# Recognition of an ArsR-type helix-turn-helix protein by a minibinder

The target is an HTH arsR-type domain-containing protein from Nocardiaceae.

Target sequence: MTTATERIGRAITAGGPDVTGKSPLAYSGGVSEGTDPGEVFRALADPTRRVILDELAERDGQTLFELCGRLTMRHQLSSTRQAISQHLDVLSGAGLVRTSREGRYKFHYLNREPLRNLTDRWLKE

The binder is an 86-residue miniprotein.

Starting sequence: QENLLRLFNPTGDPEKDLRLFRRFEALMKDVFGSDYEAAIKDKEKKRRVLQFFRGMFADDDDDDDDEEDLLQARIMEKIFDALAAQ

In silico complex, binder last:
Amino acid sequence: MTTATERIGRAITAGGPDVTGKSPLAYSGGVSEGTDPGEVFRALADPTRRVILDELAERDGQTLFELCGRLTMRHQLSSTRQAISQHLDVLSGAGLVRTSREGRYKFHYLNREPLRNLTDRWLKE
Amino acid sequence: QENLLRLFNPTGDPEKDLRLFRRFEALMKDVFGSDYEAAIKDKEKKRRVLQFFRGMFADDDDDDDDEEDLLQARIMEKIFDALAAQ
């Protein structure tokens, strides 16, 4: 039995063919963004991604150019633009970052909803 | 601030150009700290920051994100030049 959490990193190490995205859990393709706890945990495991979220919590609605500048100069990250862009893709896939386009500019916003939903399991009174 | 807006007309839309200028001003303050006006007149620091942004995006292919980043880098350079000329 393969969970959604194991689909990306540990999908069928012995079987091989099931890495094509057809999950034996049948309807795993129906997982909605921002409600998959495994995806949120994986996204938060990387310290660079946590710094990116910290920056967006301080100043929402930034382009990749602005994030690269602030992450590099204020947070002393040595990540390349490509690495930061890939981190943003991971965060967007986990529902922790939303994007909006205005003209040629793509703005990134912190979405706290998946965090609230995740922690409600243990912090709800 | 109105004088700088006249020097920067990258979109031709004054409202969009003012918002773009305000975004770059905020970025410069965050990057250089509270002393950004003195920092932009420091030629070595200006050169290093501009070279960093240009180097970060210089090797990219011409996809949409790369064009956006190159445009912002050029606008940042023009803002530096205009402020240094004051």
């Amino acid at each position: 039995m393969t969970t959604a959490t194991e689909r990306i990193g540990r999908a069928i190490t012995a079987g091989g063919p099931d890495v094509t995205g057809k999950s034996p859990l049948a309807y795993s393709g129906g997982v909605s963004e921002g409600t998959d706890p495994g995806e949120v945990f994986r996204a938060l495991a990387d310290p660079t991604r946590r710094v990116i979220l910290d920056e967006l919590a301080e100043r929402d609605g930034q382009t990749l150019f602005e994030l690269c500048g602030r992450l590099t100069m204020r947070h002393q990250l040595s990540s390349t633009r490509q690495a930061i862009s890939q981190h943003l893709d991971v965060l967007s896939g986990a529902g922790l970052v939303r994007t909006s386009r205005e003209g040629r500019y793509k703005f990134h916003y912190l979405n706290r909803e998946p965090l609230r939903n995740l922690t409600d399991r243990w912090l709800k009174e | 601030q109105e004088n700088l807006l006249r020097l920067f007309n990258p979109t031709g839309d004054p409202e969009k150009d003012l918002r773009l200028f305000r975004r770059f001003e905020a970025l410069m303050k965050d990057v250089f700290g509270s002393d950004y006006e003195a920092a932009i007149k420091d030629k070595e620091k200006k050169r290093r920051v501009l070279q960093f942004f240009r180097g970060m995006f210089a090797d990219d292919d011409d996809d949409d994100d790369d064009e956006e980043d190159l445009l912002q880098a050029r606008i940042m350079e023009k803002i530096f030049d205009a402020l240094a000329a004051q």

The site on the target centres on a helix bearing Phe65, Glu66, Gly69, Arg70 and Met73. Around it lie Arg81 on another helix, Thr63 and Arg104 in loops, and strands bearing Arg101 and Tyr105. The binder meets this surface mainly with helices 2, 4 and 5.

All structures and outcomes here are computed, not measured. Each mutant is made from, and compared with, the working design, meaning the best design so far.

## 1. p.Asp66Phe

With p.Asp66Phe introduced, the predicted affinity of the binder for the target holds steady. In helix 5, Asp66 forms a salt bridge with target Arg81, whereas phenylalanine rests against that arginine. Binder Asp63 takes up a salt bridge to Arg81, which may offset the loss. The mutation is not kept.

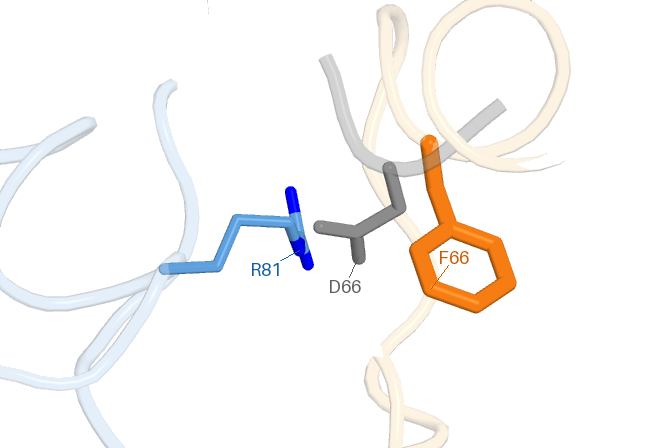
p.Asp66Phe beside target Arg81, with the old binder laid onto the new pose, the old side chain gray, the new one orange and target residues blue. The close-ups each come from a single predicted structure, whose polar contacts are dashed; the text follows the consensus of the predictions, so the two can differ.

## 2. p.Phe24Thr

The binder bearing p.Phe24Thr is predicted to stick to the target about as well as the working design. Neither side chain at this helix 2 position makes steady target contact. Elsewhere, small changes may cancel: binder Gln72 gains a hydrogen bond to target Glu66 but leaves target Tyr105, and binder Asp30 loses its salt bridge to target Arg74. Phe24 stays.

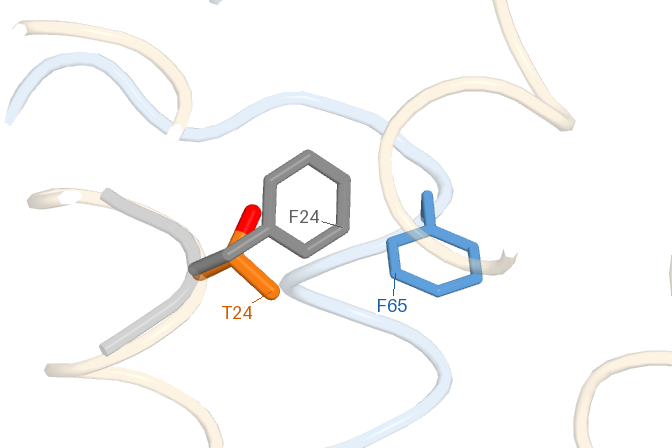
p.Phe24Thr, shown with target Phe65.

## 3. p.Glu67Gln

Under p.Glu67Gln, the modelled interaction is undisturbed. Glu67, in helix 5, only grazes target Arg104, and glutamine has no lasting contact. The charge here seems to contribute little, and the working design is unchanged.

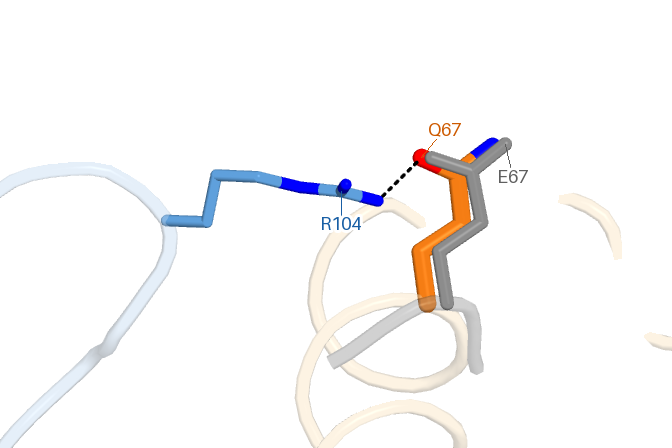
p.Glu67Gln, shown with target Arg104.

## 4. p.Val49Ile and p.Met76Gln

With p.Val49Ile and p.Met76Gln introduced, predicted affinity falls, and the mutant cannot be placed reliably on the target. In the working design, Val49 of helix 4 brushes target Met73, and Met76 of helix 5 lies against target Phe65. Polar glutamine may suit that ring less well than methionine, but an effect of the larger isoleucine cannot be excluded. Both are discarded.

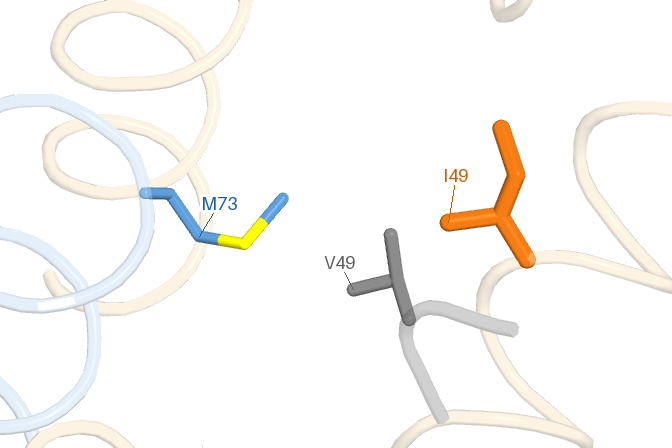
p.Val49Ile near target Met73, with the mutant laid onto the earlier design's pose.

## 5. p.Asp30Lys and p.Glu68Asn

The binder bearing p.Asp30Lys and p.Glu68Asn is predicted to stick far worse than the working design, and its binding mode is uncertain. Asp30, in helix 2, ordinarily forms salt bridges with target Arg59, Arg70 and Arg74, a cluster likely to repel lysine. Glu68, in helix 5, lies along target Arg104 and Tyr105 and hydrogen-bonds to the backbone of target Lys106, which the shorter asparagine may not reach. Either loss could matter, and neither mutation is kept.

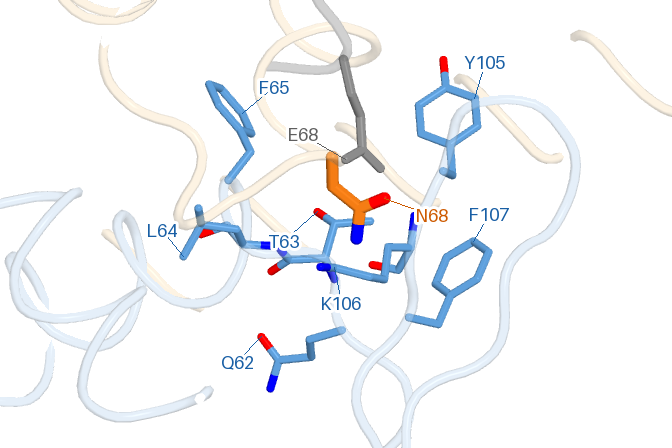
p.Glu68Asn near target Thr63, Tyr105 and Lys106, with the mutant laid onto the earlier design's pose.

## 6. p.Leu27Phe

Owing to p.Leu27Phe, the predicted interaction is reinforced. Leu27, in helix 2, contacts target Phe65, Glu66 and Arg70, while phenylalanine lies over Glu66, Gly69 and Arg70. Because glycine has no side chain, it leaves a shallow hollow on the target helix that a flat ring plausibly covers better. Binder Gln72 also gains a hydrogen bond to target Glu66. This mutant becomes the working design.

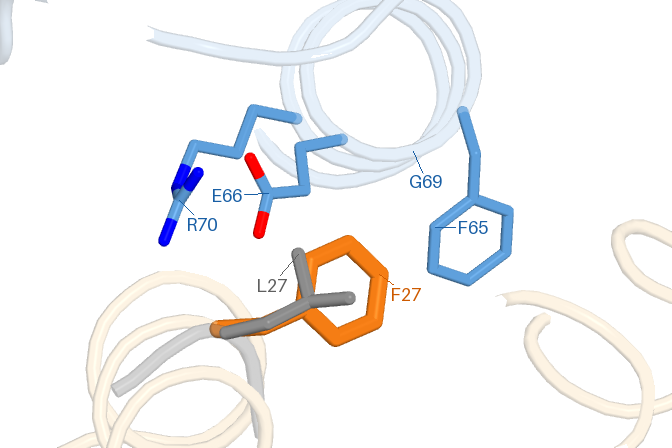
p.Leu27Phe, shown with target Phe65, Glu66, Gly69 and Arg70.

## 7. p.Val31Tyr, p.Phe52Ile and p.Met76Ala

With p.Val31Tyr, p.Phe52Ile and p.Met76Ala introduced, predicted affinity falls steeply, and no dependable complex emerges. All three alter nonpolar contacts. Val31 of helix 2 meets target Met73, Phe52 of helix 4 spans target Phe65, Cys68, Gly69 and Thr72, and Met76 meets target Phe65. Tyrosine may crowd its site while the smaller isoleucine and alanine leave gaps, but their shares cannot be separated. The set is discarded.

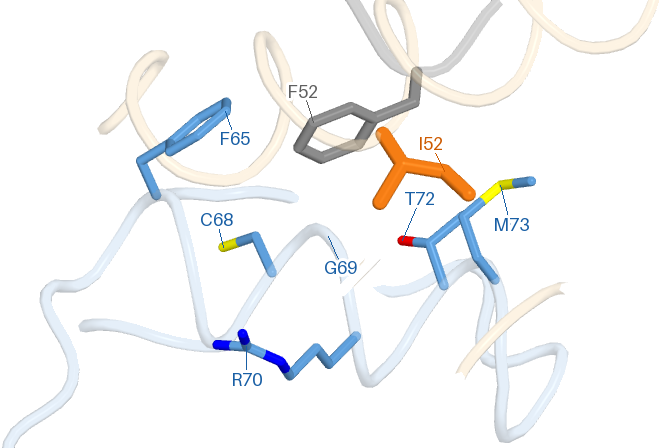
p.Phe52Ile near target Phe65, Cys68, Gly69 and Thr72, with the mutant laid onto the earlier design's pose.

## 8. p.Leu20Pro, p.Asp66Asn and p.Met76Tyr

The binder bearing p.Leu20Pro, p.Asp66Asn and p.Met76Tyr is predicted to stick better than the working design. Tyr76 keeps methionine's contact with target Phe65 and adds a hydrogen bond to target Glu66, and binder Val31 now reaches target Gly69. Pro20, in helix 2, gives up a faint contact with target Tyr105, and Asn66 trades the salt bridge to target Arg81 for a light touch. Tyrosine's ring and hydroxyl offer the likeliest explanation, though no mutant isolates it. All three are carried forward.

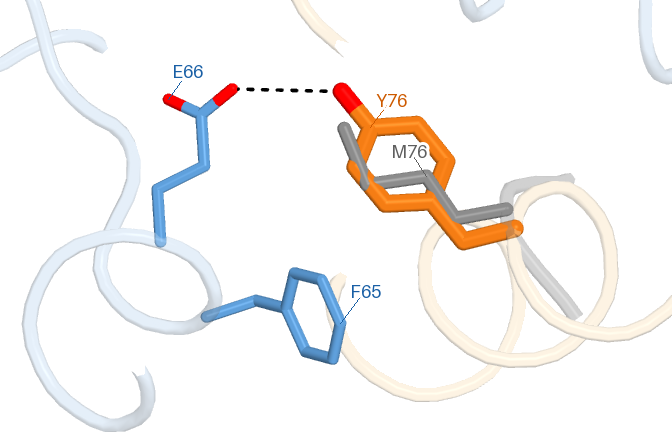
p.Met76Tyr beside target Phe65 and Glu66, with the old binder laid onto the new pose.

## 9. p.Phe32Trp and p.Asp60Leu

With p.Phe32Trp and p.Asp60Leu, the modelled interaction is undermined. Phe32, in helix 2, rests on target Met73, a contact the bulkier tryptophan does not hold. In the loop, Leu60 leans on target Arg81, where Asp60 has no steady partner. The binder shifts: Met56 and Phe57 gain contacts, but Val31 and Phe52 leave target Gly69. The new packing apparently does not repay the old, and neither mutation is kept.

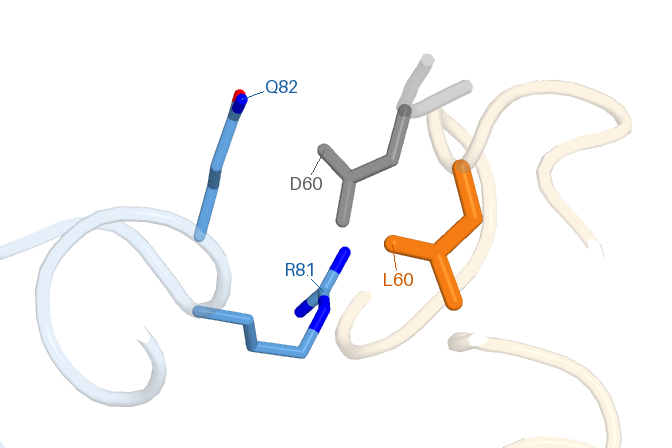
p.Asp60Leu, shown with target Arg81 and Gln82.

## 10. p.Met56Arg, p.Glu68Gln and p.Gln72Glu

With p.Met56Arg, p.Glu68Gln and p.Gln72Glu introduced, predicted affinity falls. In helix 4, Arg56 contacts target Cys68 in place of methionine's partner, Phe65. Gln68 loses a salt bridge to target Arg101 and hydrogen-bonds to the backbone of target Arg104. In helix 5, Gln72 hydrogen-bonds to target Thr63 and Glu66; glutamate keeps the Thr63 bond but sets like charge beside Glu66. The binder also shifts. Each change could contribute, and all are discarded.

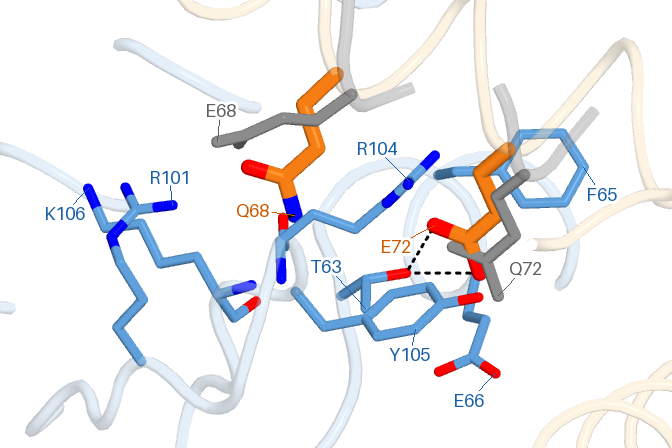
p.Gln72Glu and p.Glu68Gln, shown with target Thr63, Glu66, Arg101 and Arg104.

## 11. p.Asp30Tyr and p.Ile75Tyr

The binder bearing p.Asp30Tyr and p.Ile75Tyr is predicted to stick far worse than the working design and finds no convincing placement. Tyrosine cannot reproduce the salt bridges from Asp30 to target Arg70 and Arg74. Ile75, in helix 5, only skims target Tyr105, though a bigger residue might crowd it. Together with mutant 5, this suggests a need for acid at position 30, but neither mutant tests it alone. The working design stands.

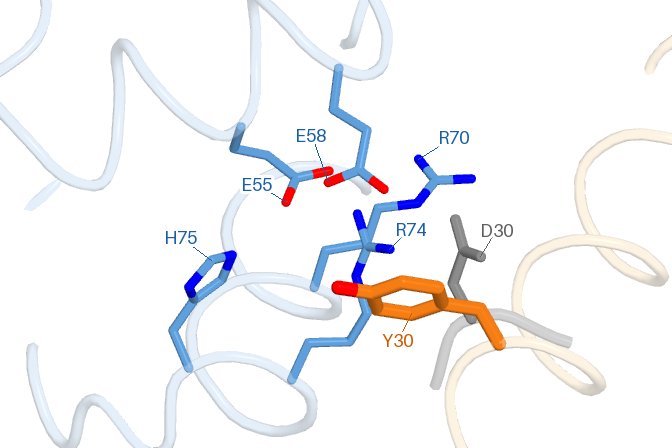
p.Asp30Tyr near target Arg70 and Arg74, with the mutant laid onto the earlier design's pose.

## 12. p.Met56Arg, p.Asp60Val and p.Gln72Glu

Under p.Met56Arg, p.Asp60Val and p.Gln72Glu, the predicted interaction is undermined. Arg56 again forgoes target Phe65, this time hydrogen-bonding to target Thr72, and Val60 gains only a glancing contact with target Arg81. Glu72 again faces the negative charge of target Glu66. Since binder Glu68 is intact here, the mutations shared with mutant 10 are the likelier cause. None is kept.

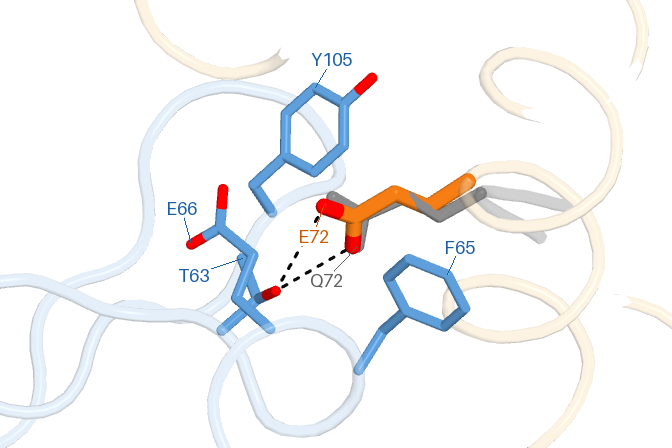
p.Gln72Glu beside target Thr63, Phe65, Glu66 and Tyr105, with the old binder laid onto the new pose.

## 13. p.Phe8Gly and p.Gln72His

With p.Phe8Gly and p.Gln72His introduced, predicted affinity falls. His72 keeps the hydrogen bond to target Thr63 and fits against target Phe65 and Tyr105, but touches target Glu66 without hydrogen-bonding to it. The binder shifts, and its Val31 leaves target Gly69. Position 8, in helix 1, has no steady target contact in either form, although glycine could loosen the binder's fold. Both mutations are discarded.

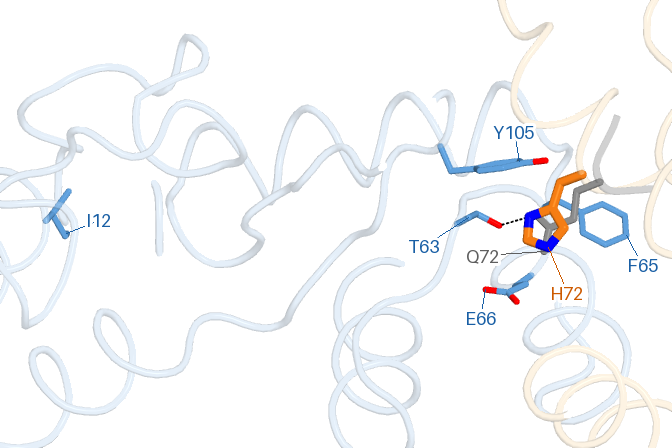
p.Gln72His, shown with target Thr63, Phe65, Glu66 and Tyr105.

## 14. p.Asp69Phe and p.Leu71His

The binder bearing p.Asp69Phe and p.Leu71His is predicted to stick better than the working design. Both lie in helix 5. Asp69 contacts only target Leu64, whereas phenylalanine extends across Leu64, Phe65, Cys68 and Arg81, a largely nonpolar patch that should suit a ring better than a carboxylate. Leu71 just brushes target Tyr105, but histidine hydrogen-bonds to it and lies against target Arg104.

Binder Asp63, Asp65 and Glu68 also gain polar links to target Arg81, Ser85 and the Lys106 backbone, respectively, while Val31 leaves target Gly69. The credit cannot be divided, and both mutations enter the working design.

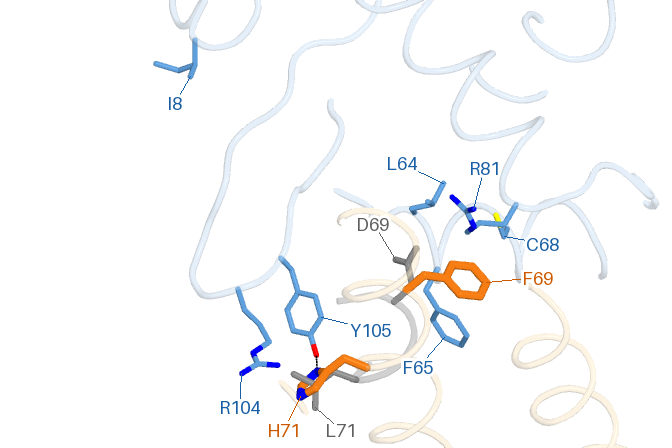
p.Asp69Phe and p.Leu71His, shown with target Leu64, Phe65, Cys68, Arg81, Arg104 and Tyr105.

## 15. p.Arg23Leu, p.Ala26Met and p.Asp65Thr

With p.Arg23Leu, p.Ala26Met and p.Asp65Thr, the modelled interaction is severely undermined. Arg23, in helix 2, forms a salt bridge with target Glu66, hydrogen-bonds to the backbone of target Gly61 and lies on target Phe107. Leucine retains only a trace of contact with Glu66. Met26 reaches target Arg59, which alanine scarcely meets, but Thr65 in helix 5 loses the hydrogen bond to target Ser85. Binder Asp30 also parts from target Arg74. The lost polar anchors probably outweigh some added packing by helix 4, and the set is discarded.

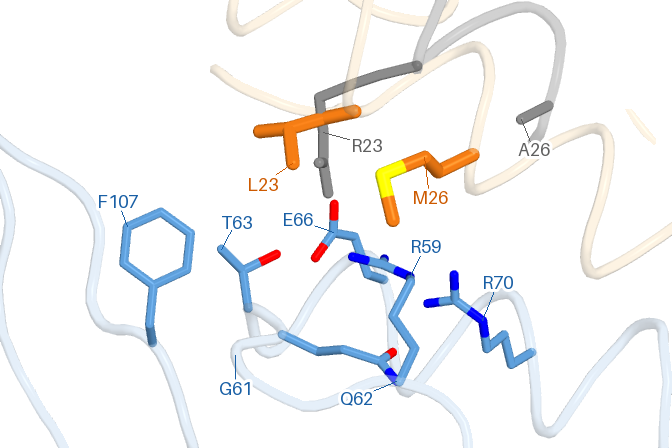
p.Arg23Leu and p.Ala26Met, shown with target Arg59, Gly61, Glu66 and Phe107.

## 16. p.Glu68Gln and p.Gln72Glu

With p.Glu68Gln and p.Gln72Glu introduced, predicted affinity falls. Gln68 hydrogen-bonds to target Arg104 but loses glutamate's links to target Arg101 and the Lys106 backbone. Glu72 once more replaces a hydrogen bond to target Glu66 with like charge. Binder Met56 is intact, so this pair suffices for a loss, plausibly because each charge now suits its surroundings less well. Neither is kept.

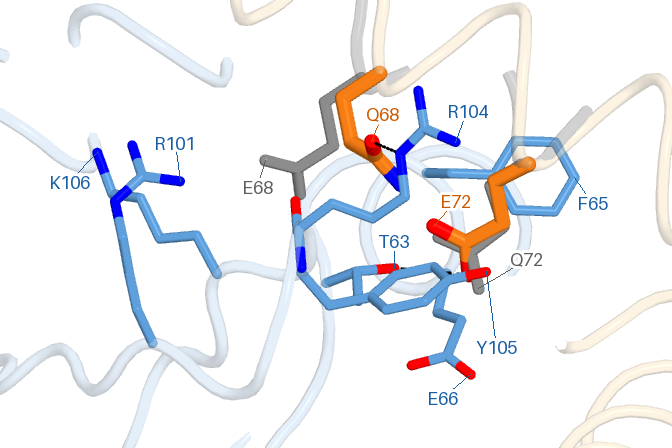
p.Gln72Glu and p.Glu68Gln, shown with target Thr63, Glu66, Arg101, Arg104 and Lys106.

## What the target asks of a binder

The best design is mutant 14, which carries p.Leu20Pro, p.Leu27Phe, p.Asp66Asn, p.Asp69Phe, p.Leu71His and p.Met76Tyr. It is predicted to bind far better than the starting design, with a confidently modelled interface.

Final sequence: QENLLRLFNPTGDPEKDLRPFRRFEAFMKDVFGSDYEAAIKDKEKKRRVLQFFRGMFADDDDDDDNEEFLHQARIYEKIFDALAAQ

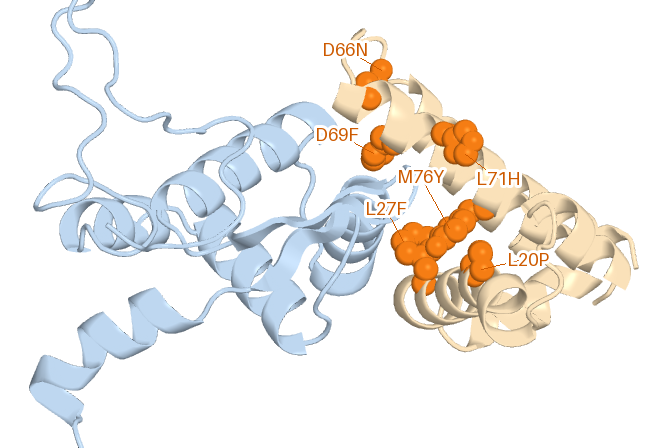
The final complex, with the target pale blue, the binder pale orange and the side chains that differ from the start as orange spheres.

The predictions favor an aromatic, nonpolar cover for the target helix that bears Phe65, Gly69 and Met73. Binder Phe27, Phe69 and Tyr76 supply it alongside Val31, Phe32, Phe52, Phe53 and Met56. Among the gains, only that from Phe27 is isolated by a single mutation.

Around this core, they favor matched polar groups. Target Glu66 takes a positive charge from binder Arg23 and hydrogen bonds from Gln72 and Tyr76. The target's arginines take acids: binder Asp30 at Arg59, Arg70 and Arg74, Glu68 at Arg101, and loop aspartates at Arg81. At the edge, binder His71 hydrogen-bonds to target Tyr105. Binder positions 24, 66 and 67 tolerate the substitutions tried.

On the evidence of combined mutations, the predictions favor avoiding an acid at binder position 72, the loss of charge at 23, 30 or 68, arginine at 56, smaller side chains at 52 or 76, and added bulk at 31 or 32.